# Tuning a minibinder against a DUF433 domain-containing protein

The target was a DUF433 domain-containing protein, possibly a single domain of it. Its binding site combined loops bearing exposed aromatic side chains with adjoining helical surface, and the binder was a 93-residue miniprotein.

Target sequence: MSKDELLARISVDPGVCFGKPCITGHRIWVSLVLDLLAAGWSHREILDNYPGLDDADVLVCIAYGAEMTHTSPGQRPGVASFHQPGPERA

Starting binder: DHEIIKRIFAKEKIERFLKELSGEEIIKRLKDLANEAIDEFRKATTISDRTKERAIQVLEDFIYDLNMARGNKKAIRILHNLFMRNISEALSN

In the starting model, binder helix 4 ran along target Phe18 and the stretch from His26 to Trp29. The following binder loop met target Asn49, Tyr50 and Pro51, and helix 5 returned across target Trp41, Leu32 and Trp29 to Phe18 and Lys20. However plausible they look, all structures and binding effects here were computed, never measured.

## 1. p.Val58Met + p.Asp65Phe

With p.Val58Met + p.Asp65Phe in place, the binder was predicted to match the starting design, which remained the working design. In helix 4, Met58 covered target Phe18 and Trp29 as valine had. Phe65 reached beyond target Ile28 to Arg27 and Trp29, but binder Asp61 and Leu79 lost touch with Trp29, and Tyr64 with Ile28. The added bulk may simply have traded one set of contacts for another.

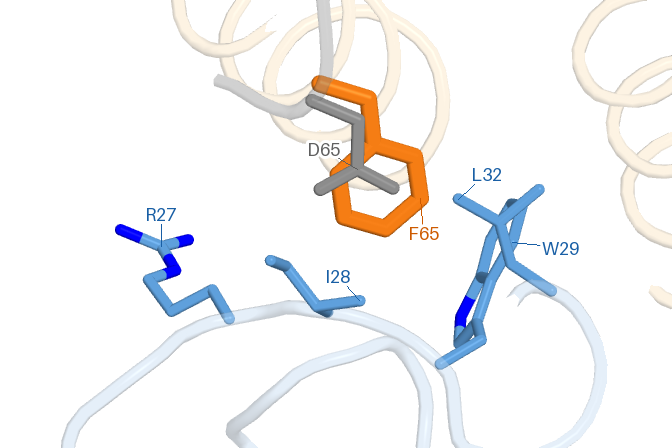
The p.Asp65Phe site, with the old side chain in gray, the new one in orange, and target Arg27, Ile28, Trp29 and Leu32 in blue. Only one of the repeated predictions is pictured each time, with dashes for its possible hydrogen bonds; some don't hold up in repeat predictions, and the text doesn't count them.

## 2. p.Arg54Ile + p.Tyr64Asp

Introducing p.Arg54Ile + p.Tyr64Asp was expected to compromise binding, and the pair was dropped. Arg54 had rested on target Phe18, while Tyr64 had hydrogen-bonded to target His26 and lain along His26, Arg27 and Ile28. The candidate could not be placed reliably. Losing the broad tyrosine ring was a plausible cause, though neither mutation was tested alone.

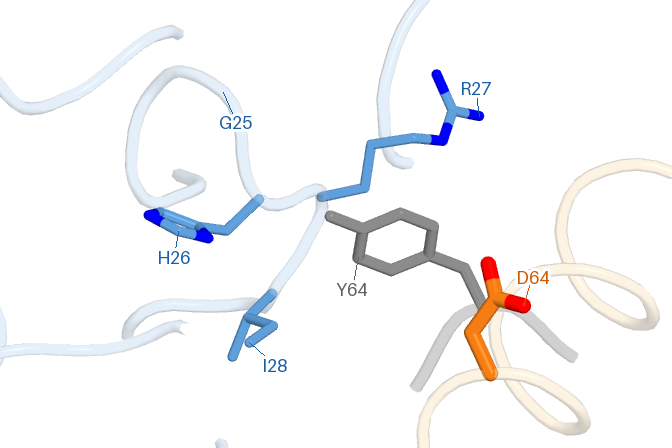
The p.Tyr64Asp site beside target Gly25, His26, Arg27 and Ile28.

## 3. p.Leu79Ile

For the binder carrying p.Leu79Ile, modelled association was disfavored relative to the working design. Leu79, in helix 5, had nestled against target Trp29 and Leu32, and no dependable binding mode emerged without it. Isoleucine is equally hydrophobic but branches closer to the backbone, so shape probably mattered here.

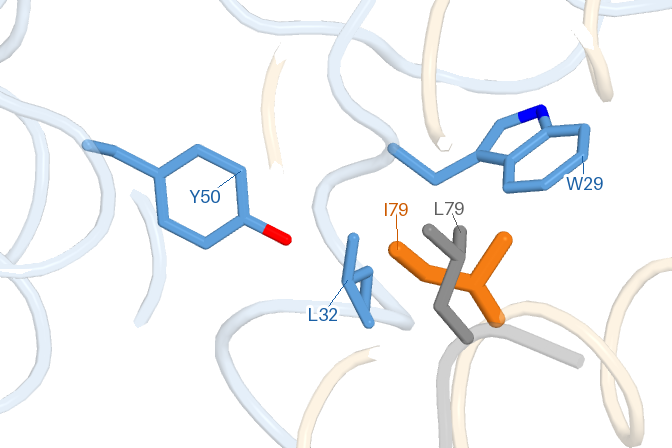
The p.Leu79Ile site near target Trp29, Leu32 and Tyr50.

## 4. p.Arg70Glu

Placed in the working design, p.Arg70Glu seemed unfavorable to predicted binding. Loop residue Arg70 had formed backbone hydrogen bonds with target Asn49 and leaned on Asn49 and Pro51. The new complex was too uncertain to interpret. Glutamate could make the same backbone bonds, so its shorter reach or its negative charge near target Asp48 may have been responsible.

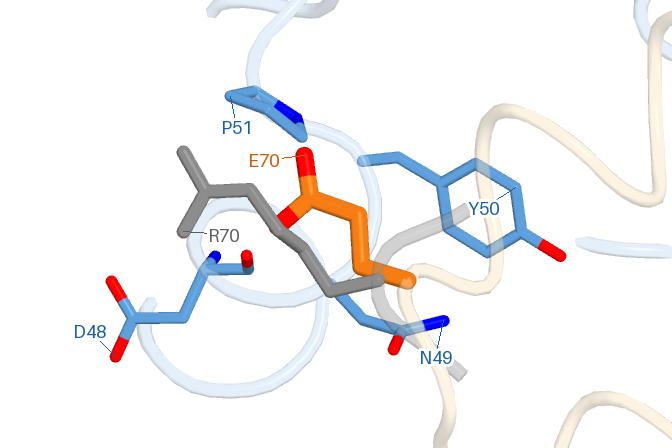
The p.Arg70Glu variant overlaid on the earlier pose, with target Asp48, Asn49, Tyr50 and Pro51.

## 5. p.Asp61Gln + p.Glu89Lys

The p.Asp61Gln + p.Glu89Lys variant was predicted to keep about the same affinity and was not adopted. Gln61 stayed on target Cys17 and Trp29, exchanging a salt bridge with Arg27 for a hydrogen bond to its backbone. Lys89 kept target Phe18 but gave up the salt bridge to Lys20.

Elsewhere, binder Arg85 paired with target Asp35 and binder Tyr64 bonded to the His26 backbone, while contacts with target Gly15 and Ile28 thinned. Neither original salt bridge looked indispensable, although these gains may have masked a cost.

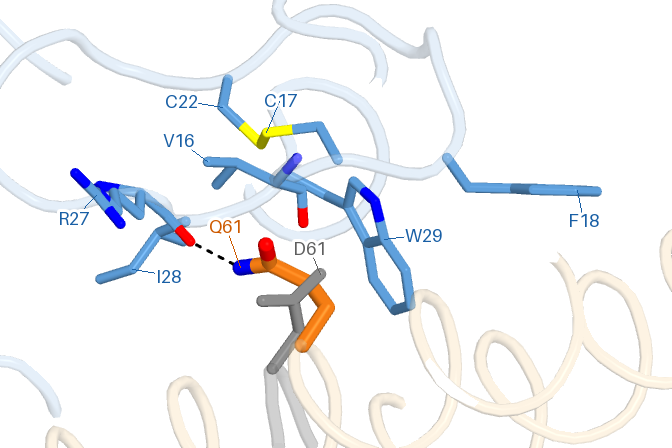
The p.Asp61Gln site among target residues including Cys17, Phe18, Arg27 and Trp29.

## 6. p.Ala90Glu

With p.Ala90Glu, the modelled binder appeared to match the working design, which was retained. Ala90, late in helix 5, had touched target Phe18, whereas Glu90 formed a salt bridge with target Lys20. Binder Phe83 gained target Trp29, but Val58 and Glu89 left Phe18, and Gln57 lost its bond to Gly15. The new ion pair was apparently offset by looser packing.

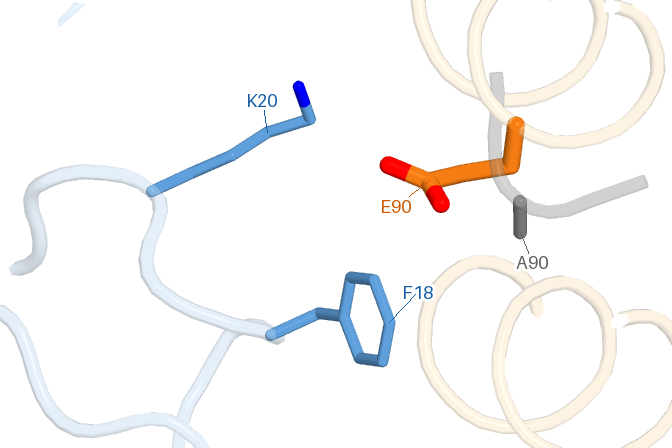
The p.Ala90Glu site with target Phe18 and Lys20.

## 7. p.Glu89Leu

The p.Glu89Leu mutation was computed to impair binding. Glu89 had combined contact with target Phe18 and a salt bridge to Lys20, and the leucine candidate gave no trustworthy complex. Since lysine had been tolerated here in candidate 5, the broken salt bridge was an incomplete explanation. The position may prefer a flexible side chain with a polar tip.

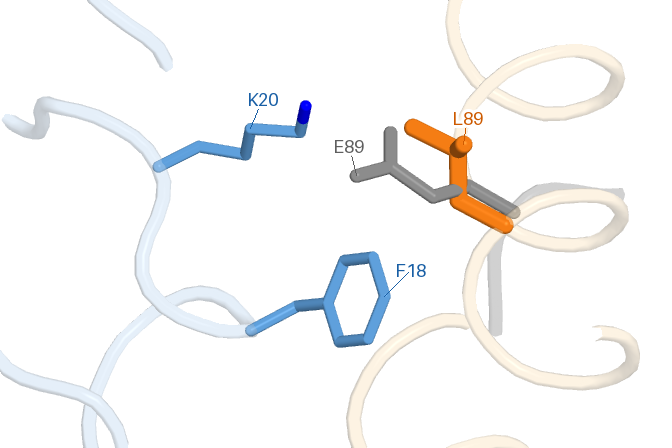
The p.Glu89Leu variant superimposed on the earlier pose, beside target Phe18 and Lys20.

## 8. p.Glu89Trp

For the binder carrying p.Glu89Trp, predicted association was less favorable than for the working design. Tryptophan might in principle have stacked on target Phe18, but its placement remained unresolved. As with leucine, a largely nonpolar group seemed a poor substitute for glutamate next to the charged target Lys20.

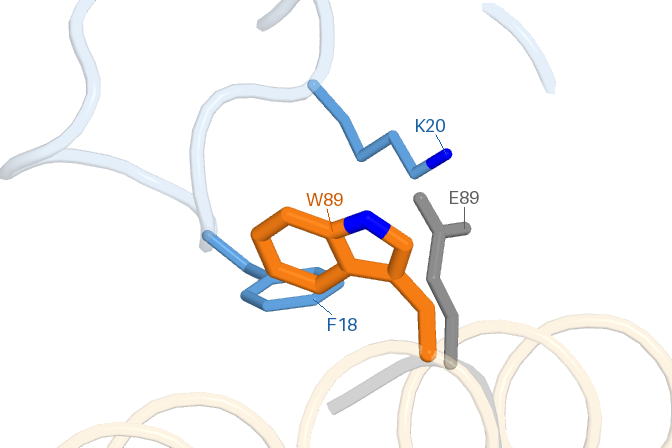
The p.Glu89Trp variant set onto the earlier pose, with target Phe18 and Lys20.

## 9. p.Leu82Lys

In the models, p.Leu82Lys seemed detrimental to binding. Leu82 of helix 5 had fitted against target Trp29, Ser31 and Leu32, and no convincing arrangement was found with lysine. Putting a charged, flexible chain into this mostly hydrophobic patch probably cost both desolvation energy and a close fit.

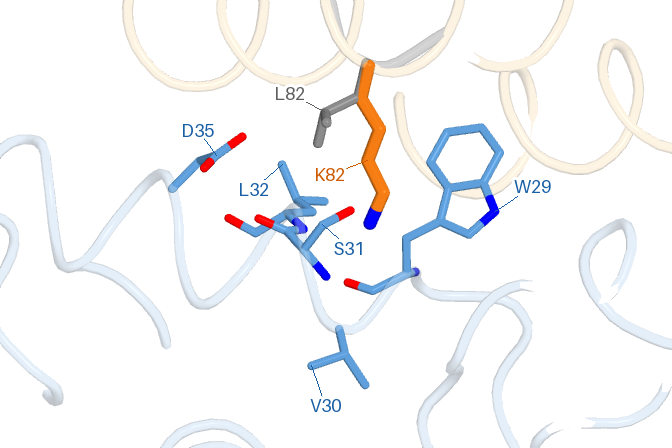
The p.Leu82Lys variant laid over the earlier pose, near target Trp29, Ser31, Leu32 and Asp35.

## 10. p.Ala69Ser

The p.Ala69Ser variant was predicted to gain affinity and became the working design. Like alanine, loop residue Ser69 sat against target Tyr50, but it added a hydrogen bond to target Asn49. The backbone of binder Gly71 also bonded to Asn49. A hydroxyl adds little volume, so it likely secured the loop without crowding it.

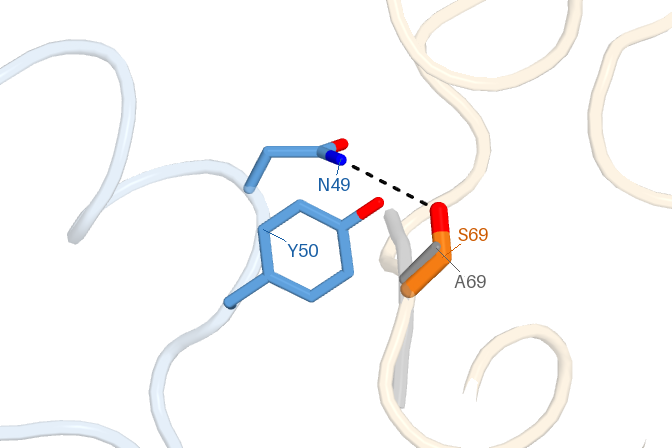
The p.Ala69Ser site with target Asn49 and Tyr50.

## 11. p.Asp65Asn

With p.Asp65Asn added, the binder was predicted to outbind the working design, and the mutation was carried forward. Asp65 had been touching target Ile28 and Leu32. Asn65 lay against Ile28 and Trp29 and hydrogen-bonded to the backbone of target Arg27 and Trp29, although binder Val58 slipped off Trp29. An uncharged amide can both donate and accept hydrogen bonds, which probably suited this exposed backbone better than a carboxylate did.

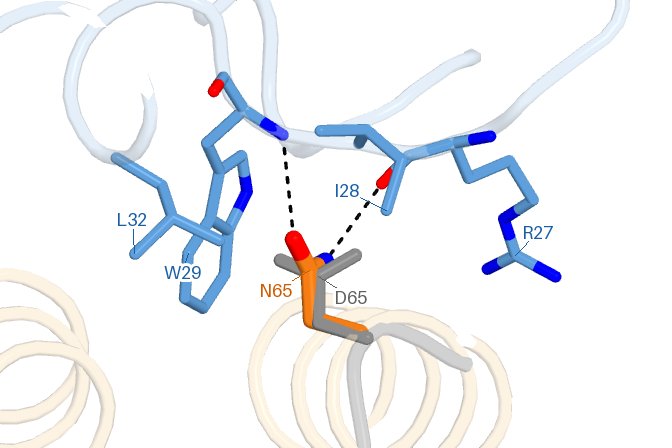
The p.Asp65Asn site with target Arg27, Ile28, Trp29 and Leu32.

## 12. p.Glu60Gly

Making p.Glu60Gly was expected to leave binding essentially untouched, and it was not kept. Glu60 in helix 4 had only grazed target Arg27, and glycine made no lasting contact. The side chain apparently contributed little to the interface.

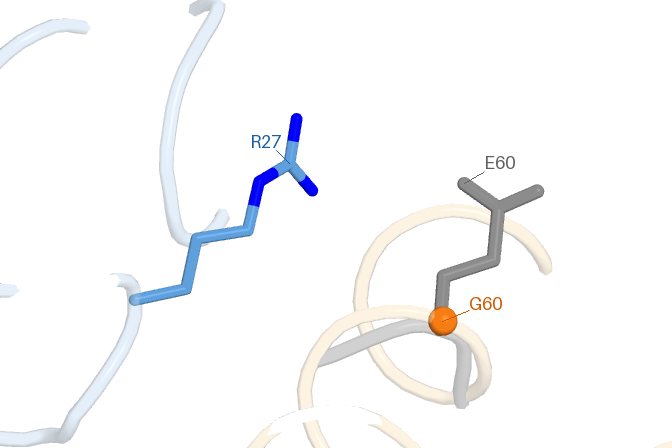
The p.Glu60Gly site near target Arg27.

## 13. p.Asp61Ser + p.Asn86Ile

For the binder carrying p.Asp61Ser + p.Asn86Ile, computed association was favored over the working design, and both mutations were adopted. Ser61 stayed against target Cys17 and Trp29, despite losing aspartate's bond to the Cys17 backbone and its salt bridge with Arg27. In helix 5, Asn86 had merely brushed target Phe18, Lys20 and Trp29, whereas Ile86 settled onto Lys20 and Trp29. Binder Gln57 also gained packing with target Gly15.

Better nonpolar coverage may have outweighed the lost polar bonds, but the credit could not be divided between the mutations.

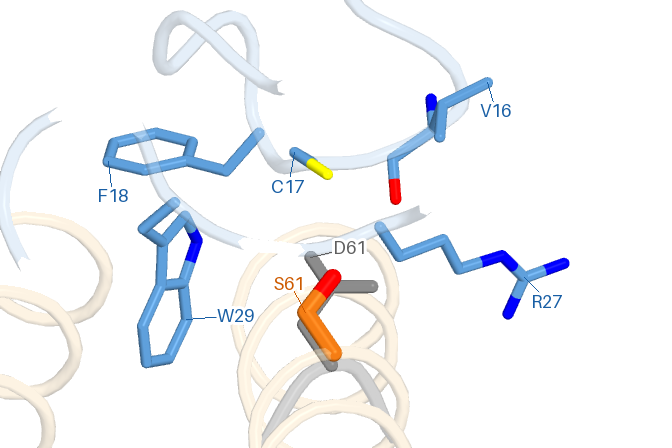
The p.Asp61Ser site among target Val16, Cys17, Phe18, Arg27 and Trp29.

## 14. p.Met68Val

The p.Met68Val mutation seemed inconsequential for predicted binding, so methionine stayed. At the end of helix 4, Met68 had touched target Ile28 and Gly52, while Val68 touched Ile28 and Tyr50. Either hydrophobic side chain appeared adequate to cover Ile28.

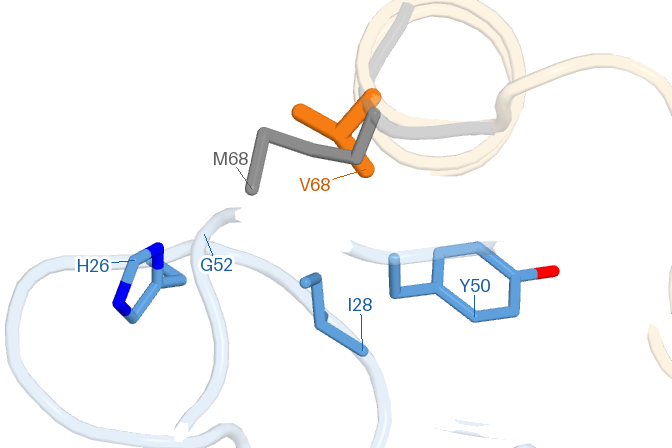
The p.Met68Val site with target His26, Ile28, Tyr50 and Gly52.

## 15. p.Leu82Met

The p.Leu82Met variant was predicted to lose a great deal of affinity. Met82 kept leucine's contacts with target Trp29, Ser31 and Leu32 and extended to Asp35, which binder Ile78 no longer touched. So small a shift did not explain so large a loss. Together with the lysine result, it suggested a need for leucine's compact, branched shape.

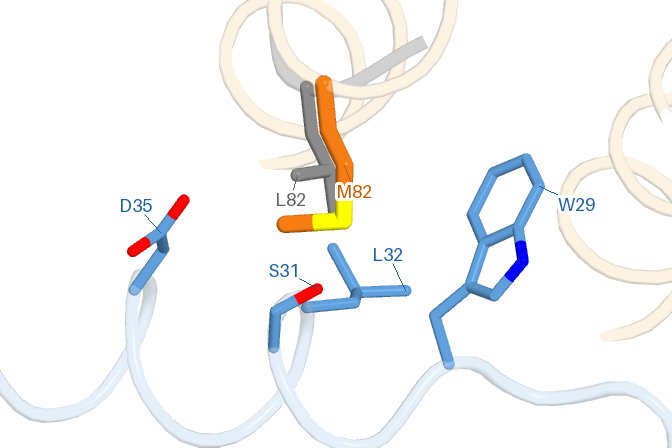
The p.Leu82Met site with target Trp29, Ser31, Leu32 and Asp35.

## 16. p.Leu79Trp + p.Ile86Glu

With p.Leu79Trp + p.Ile86Glu in place, the modelled binder fell far below the working design. Trp79 still met target Trp29 and Leu32, and Glu86 kept target Lys20 and Trp29 while adding a salt bridge to Lys20. However, binder Asn65 lost both its backbone bond and its packing with Trp29, and binder Ile78 left target Asp35. The bulky indole may have disturbed its neighbors, or the carboxylate may have been ill suited beside Trp29; the pair could not distinguish these.

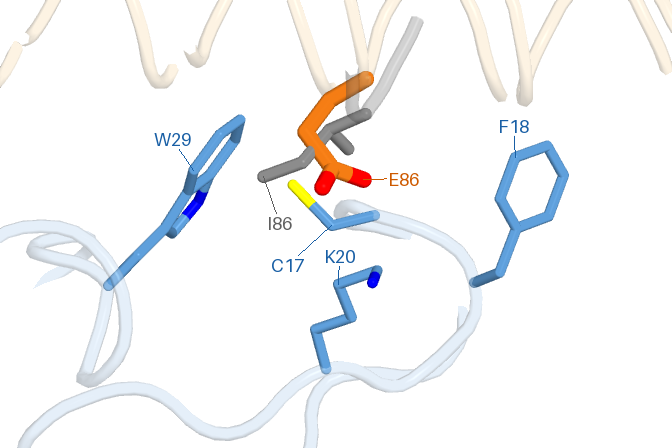
The p.Ile86Glu site with target Cys17, Phe18, Lys20 and Trp29.

## 17. p.Glu60Asp

The p.Glu60Asp mutation was computed to leave binding about the same and was set aside. Aspartate, like glutamate, only skimmed target Arg27. This agreed with the glycine result in marking the position as peripheral.

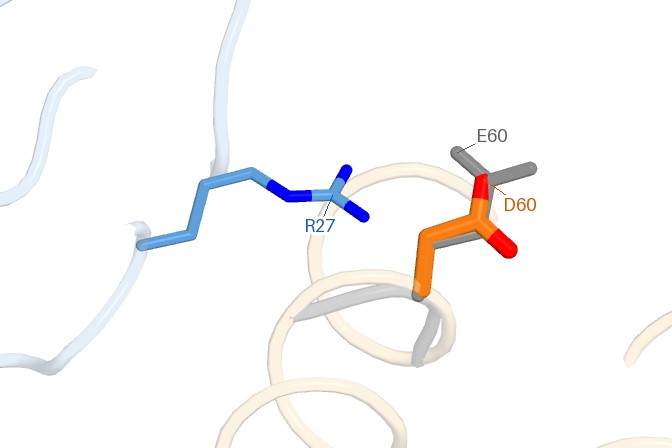
The p.Glu60Asp site beside target Arg27.

## 18. p.Ser69Met

For the binder carrying p.Ser69Met, predicted association was strongly disfavored. Met69 still touched target Tyr50 but could not replace serine's hydrogen bond to Asn49. Binder Gly71 lost its own bond to Asn49, and binder Met68 left target Gly52. The gains from candidate 10 were thus undone, and the longer chain may also have crowded the loop.

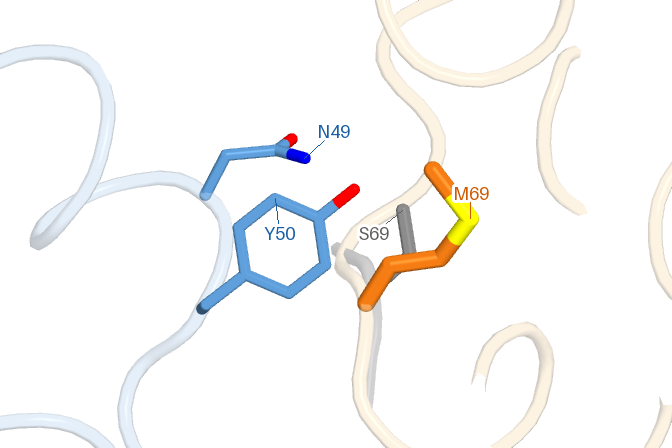
The p.Ser69Met site with target Asn49 and Tyr50.

## 19. p.Arg54Tyr + p.Asn65Asp

Placed in the working design, p.Arg54Tyr + p.Asn65Asp seemed highly unfavorable to modelled binding. Tyr54 rested on target Phe18 as arginine had. Asp65 returned to target Ile28 and Leu32, forfeiting the backbone bonds to Arg27 and Trp29. Since candidate 11 had isolated the advantage of asparagine, this reversal probably contributed, though a cost from tyrosine could not be excluded.

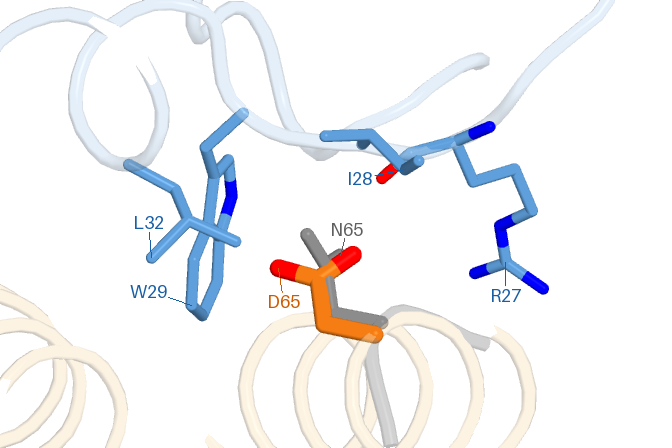
The p.Asn65Asp site with target Arg27, Ile28, Trp29 and Leu32.

## The final design and what the target wanted

The best design overall was candidate 13, carrying p.Asp61Ser + p.Asp65Asn + p.Ala69Ser + p.Asn86Ile. It was predicted to bind far better than the starting design, with a confidently modelled interface.

Final binder: DHEIIKRIFAKEKIERFLKELSGEEIIKRLKDLANEAIDEFRKATTISDRTKERAIQVLESFIYNLNMSRGNKKAIRILHNLFMRIISEALSN

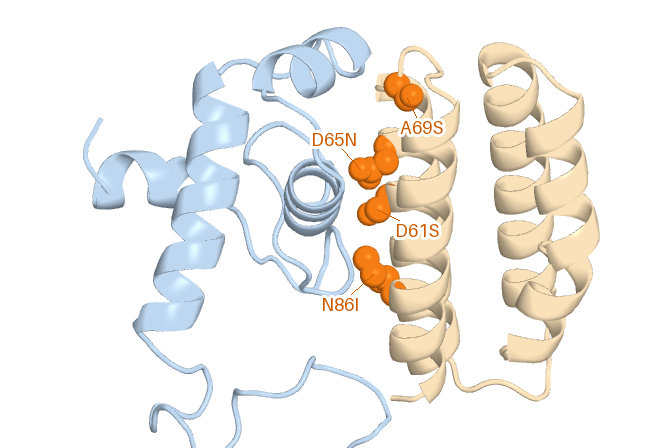
The whole final complex, with the target in pale blue, the binder in pale orange, and side chains that differ from the start as orange spheres.

The predictions favored a closely fitted hydrophobic core around target Trp29 and Leu32. Leucine was preferred at binder positions 79 and 82, with Phe83 and Ile86 also covering Trp29. Ile86 and Ser61 were supported only as a pair. Binder Tyr64 lay along target His26 to Ile28, and Arg54, Val58, Glu89 and Ala90 surrounded target Phe18, though most of these were never varied alone.

Beside that core, the models favored small, neutral hydrogen-bonding side chains: binder Asn65 for the backbone of target Arg27 and Trp29, and binder Ser69 for target Asn49, which the backbone of loop residues 70 to 72 also held. Binder position 60 was permissive, and position 68 accepted methionine or valine.

The predictions argued against reshaping either core leucine, even conservatively, and against an acid at binder position 65 or 70, a long side chain at 69, or a hydrophobic one at 89. Added salt bridges brought no predicted gain in the candidates that formed them, so fit and backbone hydrogen bonding appeared to be the better priorities.